The target was a site-specific integrase from Brevibacillus, possibly a single domain of it: MNPIAEFEQYLVENGTAPKTIESYVGDVKGFCVYLEGMGVEQPTDLKRFYVSSYKSHLTENKYAVATINKKINSLQAFNCS

The starting binder was a nanobody, numbered here sequentially along its chain: QVQLQESGGGLVQAGGSLRLSCTASGRTERIAAMGWFRQAPGKDREFVAAIGWKTGFTDNAGSVKGRFTISRDNAKNTVYLQMNSLKPEDTAVYYCAADRRTRSGSLYDEFYWGQGTQVTVSS

Predicted structure:
């Protein structure tokens, strides 16, 4: 099972509401698309550099602060699952 | 606290080379990785390259792959960015960044930044 599918199943098993699951998973997928566009190889010990780059990208594309924070929280939940 | 001091920026002709340096000082014992970002006017601040402090693993953005090389000197708490075959689109403010982790697994632990150094590539 791929990591995103594992994350989704984890959220289901914890009783997470369906709309919240959709939101978390969508945020993780959005980050993955961004990383593909960067052309990076993603060694695990460099992950925070990619997250920092993504946060700056969201800021420069005028996402509201609350939306950015919510997206990063989704990534944190995924990272801990 | 970590302080980052950058050097090596400047003006260079297209096709030329520059070498940036960034030295970390202060509470450096937990630095996990160091690297470089850049930002041109009107563009996103983008990842350029990073190196794992203990592992030595490197990564580069696709836009600079084959032209930029990151390296480190752990004894001096310094990372270097060798920039070759420079193009006008490499013109940007380059920021050194350090990942100083306080706990494993957090994406939100402190991330330290230099003040930036200007690199300008003329045609």
């Amino acid at each position: 099972m791929n990591p995103i599918a594992e994350f989704e199943q984890y959220l289901v098993e914890n009783g997470t509401a369906p709309k919240t699951i959709e939101s978390y998973v969508g945020d993780v997928k959005g980050f993955c698309v961004y990383l593909e566009g960067m052309g990076v190889e993603q060694p695990t010990d460099l992950k925070r550099f990619y997250v920092s780059s993504y946060k700056s990208h969201l800021t420069e594309n005028k996402y509201a602060v609350a939306t950015i924070n919510k997206k990063i929280n989704s990534l944190q939940a995924f990272n801990c699952s | 606290q970590v302080q980052l001091q950058e050097s090596g920026g400047g003006l260079v002709q297209a096709g030329g080379s520059l070498r940036l340096s960034c030295t970390a000082s202060g509470r450096t014992e937990r630095i996990a990785a160091m690297g470089w970002f850049r930002q041109a006017p009107g563009k996103d601040r983008e990842f350029v390259a990073a190196i794992g402090w203990k592992t030595g693993f490197t990564d580069n953005a696709g836009s600079v792959k084959g032209r930029f090389t990151i390296s480190r000197d752990n004894a001096k708490n310094t990372v270097y960015l060798q920039m070759n075959s420079l193009k006008p689109e490499d013109t940007a403010v380059y920021y050194c960044a350090a990942d100083r982790r306080t706990r494993s697994g957090s994406l939100y632990d402190e991330f330290y930044w230099g003040q930036g150094t200007q690199v300008t590539v003329s045609s």

None of these binders was made or assayed, so every structure and every effect on binding is a computed prediction.

## Design 1: positions 59, 101 and 108

The substitutions were D to S at position 59, R to N at 101 and Y to F at 108. In CDR2, D59 lay against target V40, E41 and P43, hydrogen-bonding to that loop's backbone and to Y50. In CDR3, R101 sat beside the like-charged target R48, while Y108 rested on I72, N73 and Q76 and hydrogen-bonded to N73.

The combination was expected to hurt binding. S59 kept only target Y50, N101 made no steady contact, and F108 stayed in place without the bonds to N73. Those lost polar contacts probably contributed.

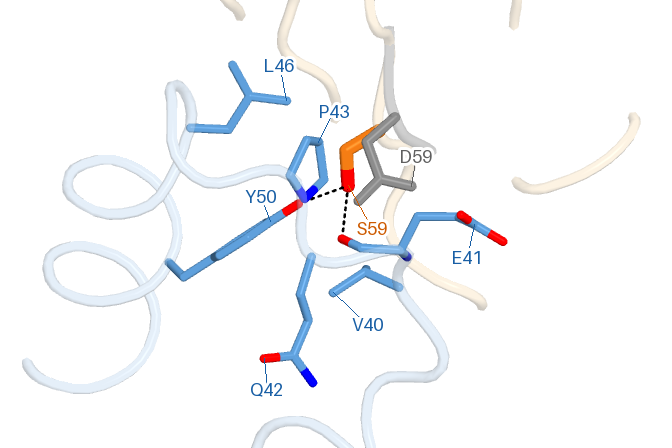
D to S at position 59 near target V40 to P43 and Y50, with the old side chain gray, the new one orange and target residues blue. Each close-up shows one of several predicted models, with close polar atoms joined by dashes; the text follows the consensus of the predictions, so the two can differ.

## Design 2: positions 52, 97 and 108

This design combined G to R at position 52, A to R at 97 and Y to F at 108. G52 in CDR2 grazed target D45 and L46, A97 in CDR3 grazed F49, and Y108 bonded to N73.

These were expected to hurt badly, and no reliable complex emerged. Since F108 had still docked in design 1, suspicion fell on the arginines, which may have lacked room.

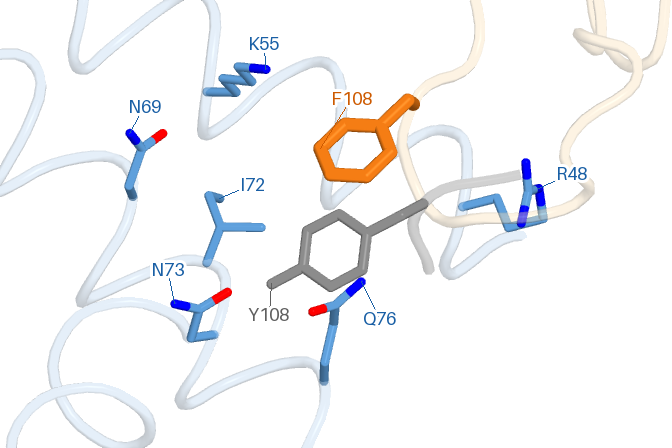
Y to F at position 108, with target I72, N73 and Q76.

## Design 3: positions 34, 108 and 109

Here M went to Y at position 34, Y to A at 108 and D to H at 109. M34 in CDR1 and D109 in CDR3 only brushed target F49 and R48, respectively; Y108 covered I72, N73 and Q76.

The expected harm was large, with the binder's placement left uncertain. Alanine would uncover that helical patch, although the other substitutions could have mattered as much.

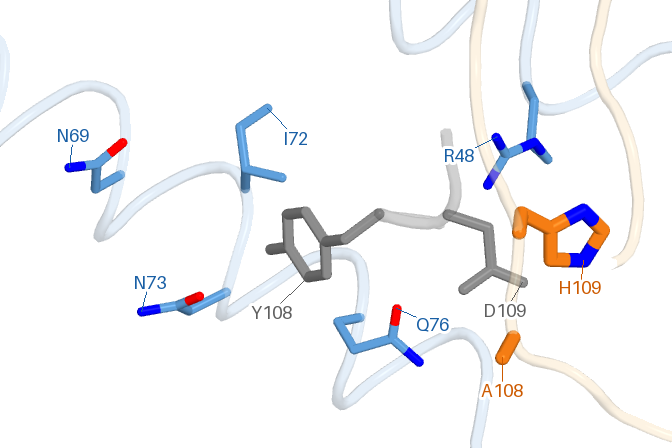
Y to A at position 108 and D to H at 109, overlaid on the parent's pose near target R48, I72, N73 and Q76.

## Design 4: positions 99 and 109

Both substitutions removed CDR3 acids: D to N at position 99 and D to G at 109. D99 touched target F49 and formed a salt bridge with R48, which D109 skimmed.

The pair was expected to hurt severely, and the docking became unreliable. Perhaps charge pairing with target R48 was given up with nothing in return.

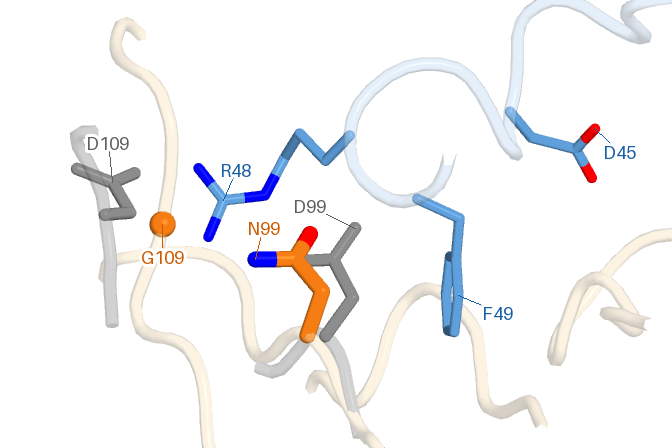
D to N at position 99 and D to G at 109, placed on the parent's pose beside target R48 and F49.

## Design 5: positions 108 and 111

Two CDR3 aromatics were replaced, Y to T at position 108 and F to D at 111. Y108 had lain along target I72, N73 and Q76, and F111 against R48, F49 and S52.

Losing both was expected to hurt greatly. No dependable arrangement was found, plausibly because small polar groups could not replace the rings' buried surface.

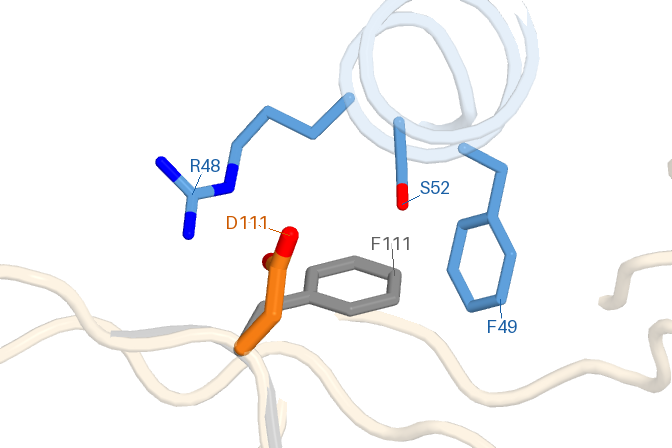
F to D at position 111, shown on the parent's pose with target R48, F49 and S52.

## Design 6: positions 107 and 108

The substitutions were L to F at position 107 and Y to R at 108. L107 in CDR3 nestled among target K47, V51, L75, Q76 and N79, next to Y108 and its bonds to N73.

This was expected to hurt, though the complex still formed. F107 reached only target V51, I72 and Q76, and R108 merely grazed K55. The loop seemed to fit these helices less closely.

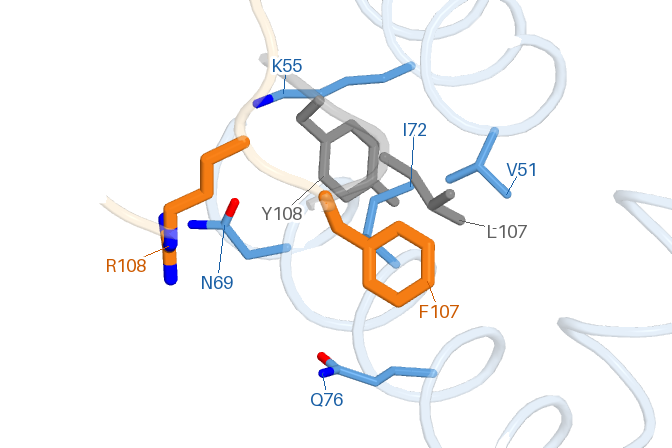
L to F at position 107 and Y to R at 108 near target V51, K55, I72 and Q76, with the parent overlaid on the new pose.

## Design 7: positions 55, 99 and 101

This design took T to H at position 55, D to Y at 99 and R to Y at 101. T55 in CDR2 hydrogen-bonded to target D45, D99 paired with R48, and R101 leaned on that same arginine.

Together they were expected to hurt a great deal, leaving no trustworthy pose. Two tyrosines may have crowded target R48, and histidine may have forfeited the bond to D45.

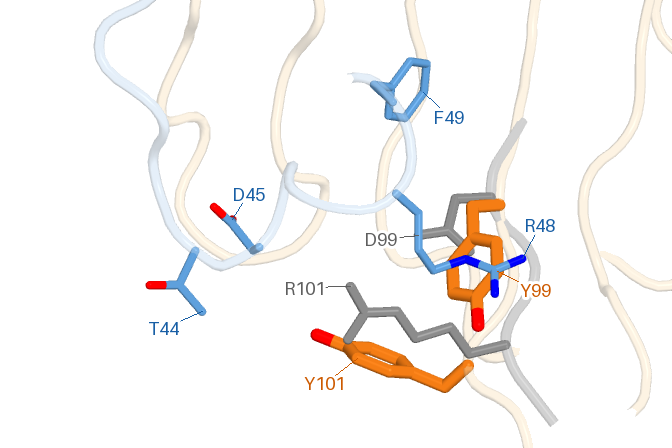
D to Y at position 99 and R to Y at 101, set on the parent's pose near target D45, R48 and F49.

## Design 8: positions 35, 99 and 106

Next came G to E at position 35, D to S at 99 and S to N at 106. G35 in CDR1 lightly touched target F49, while D99's side chain and S106's backbone, both in CDR3, held R48.

The set was expected to do heavy harm, and the binder found no convincing position. A glutamate beside target F49 could be costly to bury, and S99 offered neither charge nor much nonpolar surface.

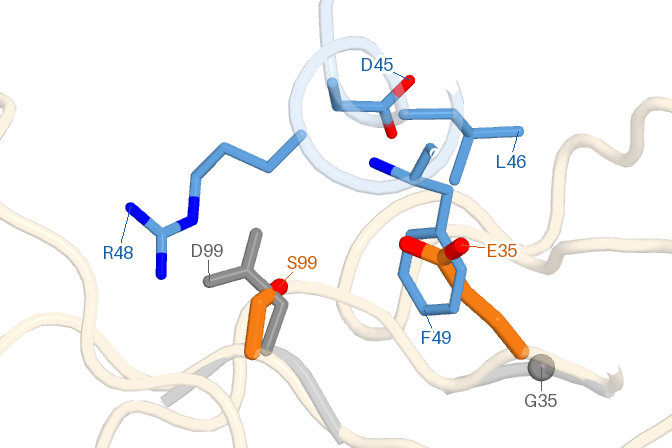
G to E at position 35 and D to S at 99, drawn on the parent's pose with target L46, R48 and F49.

## Design 9: positions 52 and 106

G became F at position 52, and S became E at 106. G52 had just reached target D45 and L46, and S106 bonded through its backbone to R48.

These substitutions were expected to hurt substantially, with no credible docking. As with arginine in design 2, a bulky residue at 52 may not have fitted, but the glutamate's share was unknown.

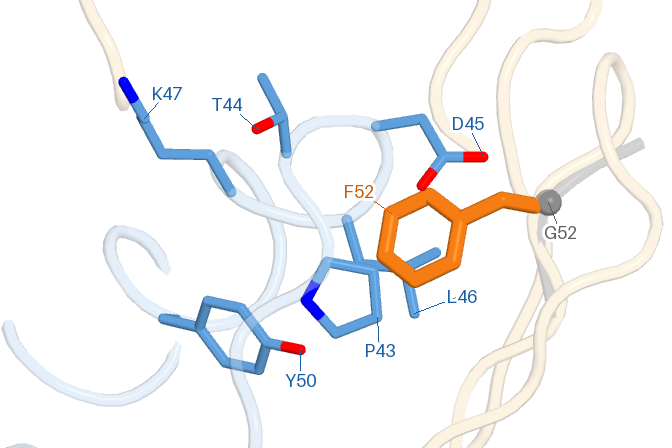
G to F at position 52, superposed on the parent's pose near target D45 and L46.

## Design 10: positions 33, 55 and 110

The substitutions were A to V at position 33, T to D at 55 and E to L at 110. A33 in CDR1 touched target F49, T55 bonded to D45, and the backbone of E110 in CDR3 bonded to R48.

Binding was expected to be hurt sharply, and the pose was uncertain. Valine may have crowded target F49, while D55 would have faced another acid in D45.

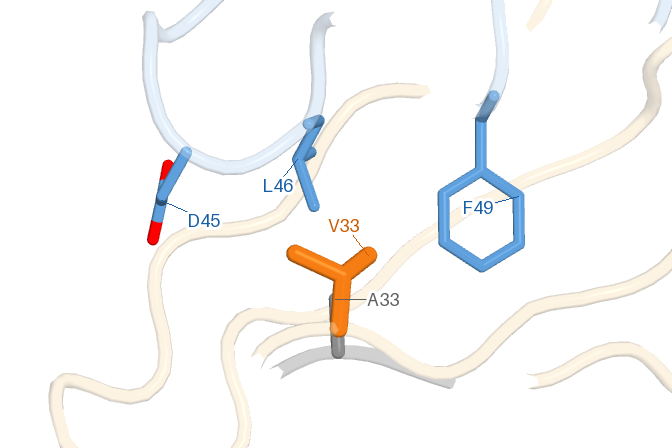
A to V at position 33, laid over the parent's pose with target D45, L46 and F49.

## Design 11: positions 99 and 111

This design paired D to S at position 99 with F to W at 111. Both original residues contacted target R48 and F49, with D99 supplying a salt bridge.

It was expected to hurt considerably and gave no reliable complex. Serine would lose the bridge without filling the space, and tryptophan might have been too large.

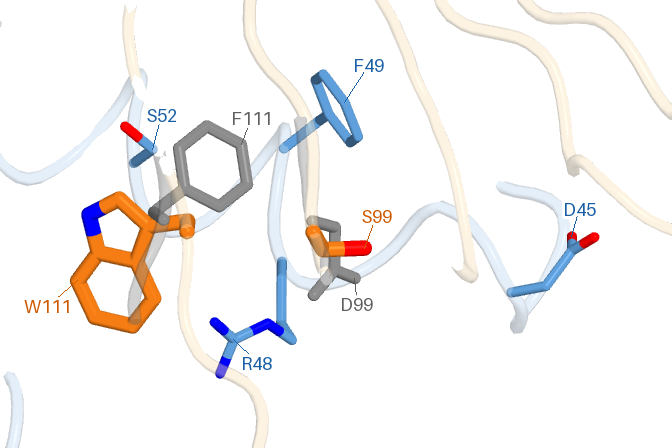
D to S at position 99 and F to W at 111, on the parent's pose beside target R48, F49 and S52.

## Design 12: positions 33 and 35

In CDR1, A went to R at position 33 and G to I at 35. Both small residues faced target F49, A33 more closely.

The two were expected to hurt badly. The binder could not be placed with confidence, suggesting that target F49 needed the space these small residues left open.

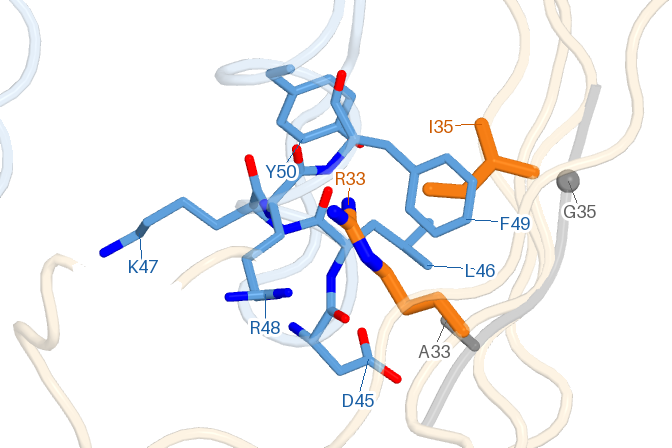
A to R at position 33 and G to I at 35, overlaid on the parent's pose around target F49.

## Design 13: positions 99 and 106

The substitutions were D to L at position 99 and S to W at 106. D99 had its salt bridge to target R48 and its contact with F49; S106 offered just a backbone bond to R48.

This pair was expected to help, and the design became the parent. The pose shifted. L99 lay against target R48 and F49, while W106 settled among R48, V51, L75, Q76 and N79, largely where L107 had been, with a backbone bond to Q76. Binder R45, in the framework, gained a salt bridge to target E60. Added nonpolar burial probably outweighed the lost bridge at 99, though neither substitution was tried alone.

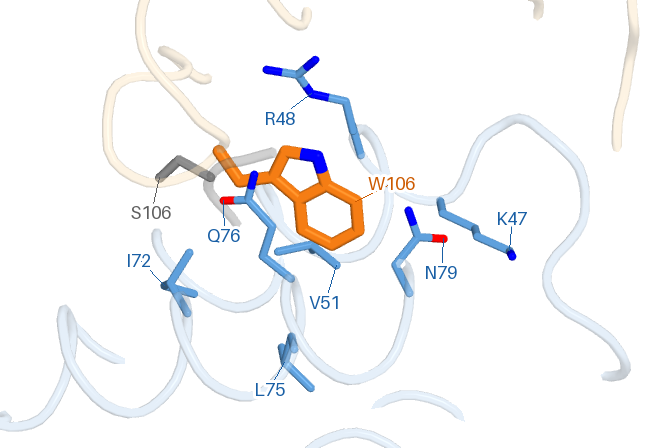
S to W at position 106 among target R48, V51, L75, Q76 and N79, with the previous parent overlaid on the new pose.

## Design 14: positions 59 and 109

On the new parent, D went to S at position 59 and D to N at 109. D59 now hydrogen-bonded to target T44 and Y50 and touched L46, while D109 formed a salt bridge with R48.

Removing these acids was expected to hurt severely, and no dependable pose remained. As in design 1, serine may have been too short to replace D59's bonds.

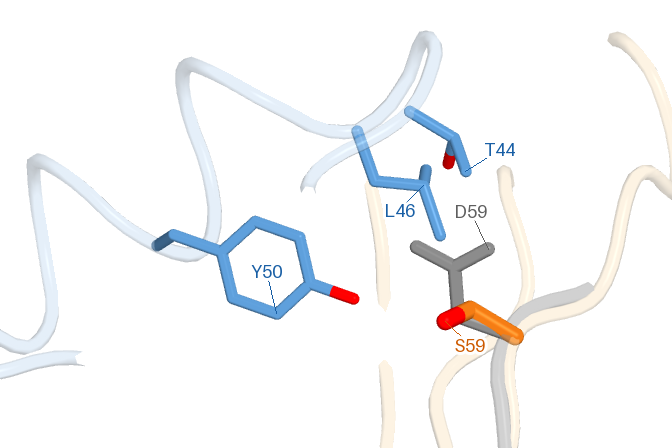
D to S at position 59, placed on the parent's pose with target T44, L46 and Y50.

## Design 15: positions 33, 52 and 101

This design combined A to G at position 33, G to D at 52 and R to I at 101. A33 touched target F49, G52 skimmed L46, and R101 still sat against the like-charged R48.

The trio was expected to help, and all three were carried into the next parent. I101 kept the contact with target R48 without the repulsion, a plausible source of the gain. G33 only grazed F49, and D52 only D45 and L46, so contacts did not explain their roles. Elsewhere, binder D59 bonded to the target's Q42 backbone, and binder R103's backbone to target R48.

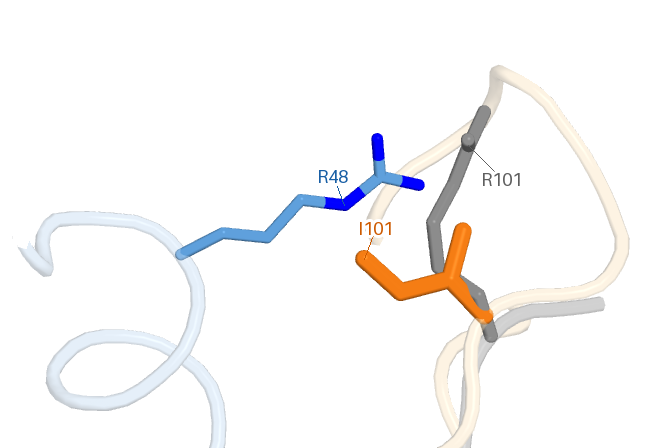
R to I at position 101, beside target R48.

## Design 16: positions 51, 107 and 109

The substitutions were I to K at position 51, L to I at 107 and D to N at 109. I51 in CDR2 brushed target L46. L107 now lay on N69, I72 and N73, its backbone bonded to K55, and D109 paired with R48.

They were expected to make little difference, and the parent was kept. K51 remained peripheral, I107 lost target N73, and N109 traded the salt bridge for hydrogen bonds to R48, S52 and, through its backbone, K55. That trade may have been roughly even, which pointed toward S59 as the larger problem in design 14.

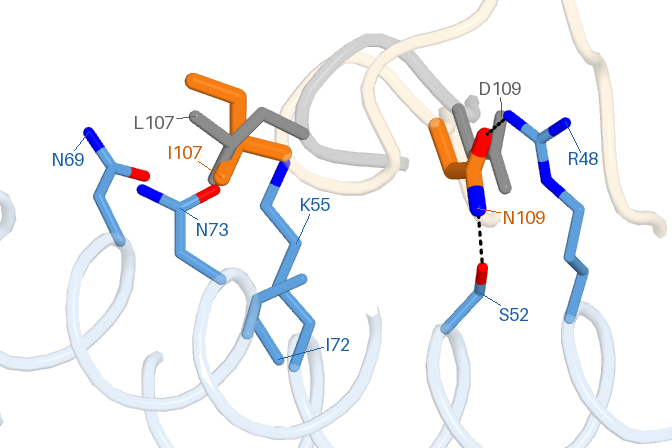
L to I at position 107 and D to N at 109, with target R48, S52, K55, N69, I72 and N73.

## Design 17: positions 52 and 111

Here D reverted to G at position 52, and F went to D at 111. D52 hardly reached target D45 and L46, whereas F111 rested on F49, S52 and S53.

The result was expected to hurt greatly, with no convincing complex. Earlier parents had docked with G52, so replacing the ring at 111 with a charge was the likelier cause, echoing design 5.

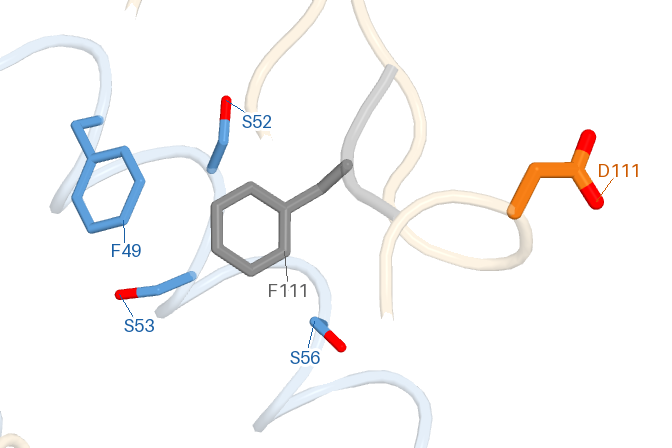
F to D at position 111, on the parent's pose near target F49, S52 and S53.

## What this target wants

Design 15 was the best overall, carrying G33, D52, L99, I101 and W106, and was predicted to bind far better than the start: QVQLQESGGGLVQAGGSLRLSCTASGRTERIAGMGWFRQAPGKDREFVAAIDWKTGFTDNAGSVKGRFTISRDNAKNTVYLQMNSLKPEDTAVYYCAALRITRSGWLYDEFYWGQGTQVTVSS

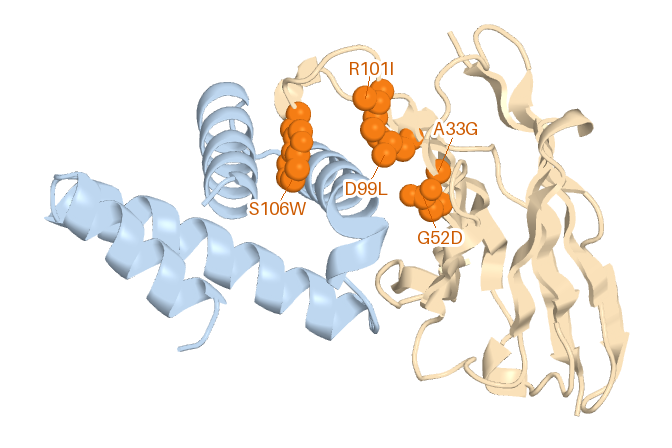
The final complex, with the target pale blue, the binder pale orange and side chains that differ from the start as orange spheres.

The predictions favored nonpolar cover over target R48 and F49, supplied by binder L99, I101 and F111, with framework F37 and CDR2 A50 also meeting F49. They favored a large aromatic at 106 among target V51, L75, Q76 and N79, leucine or isoleucine at 107 against N69 and I72, and framework F47 against M38, V40 and Y50.

Around that core, the favored polar residues were D59 for the target's E41 and Q42 backbone and Y50, R45 for target E60, and aspartate or perhaps asparagine at 109 for target R48.

The predictions argued against larger residues at binder positions 33 and 35, bulky ones at 52, serine at 59, small neutral polar residues at 99, an acid at 111 and probably a positive charge at 101. Because substitutions always came in groups, each of these preferences remained an inference.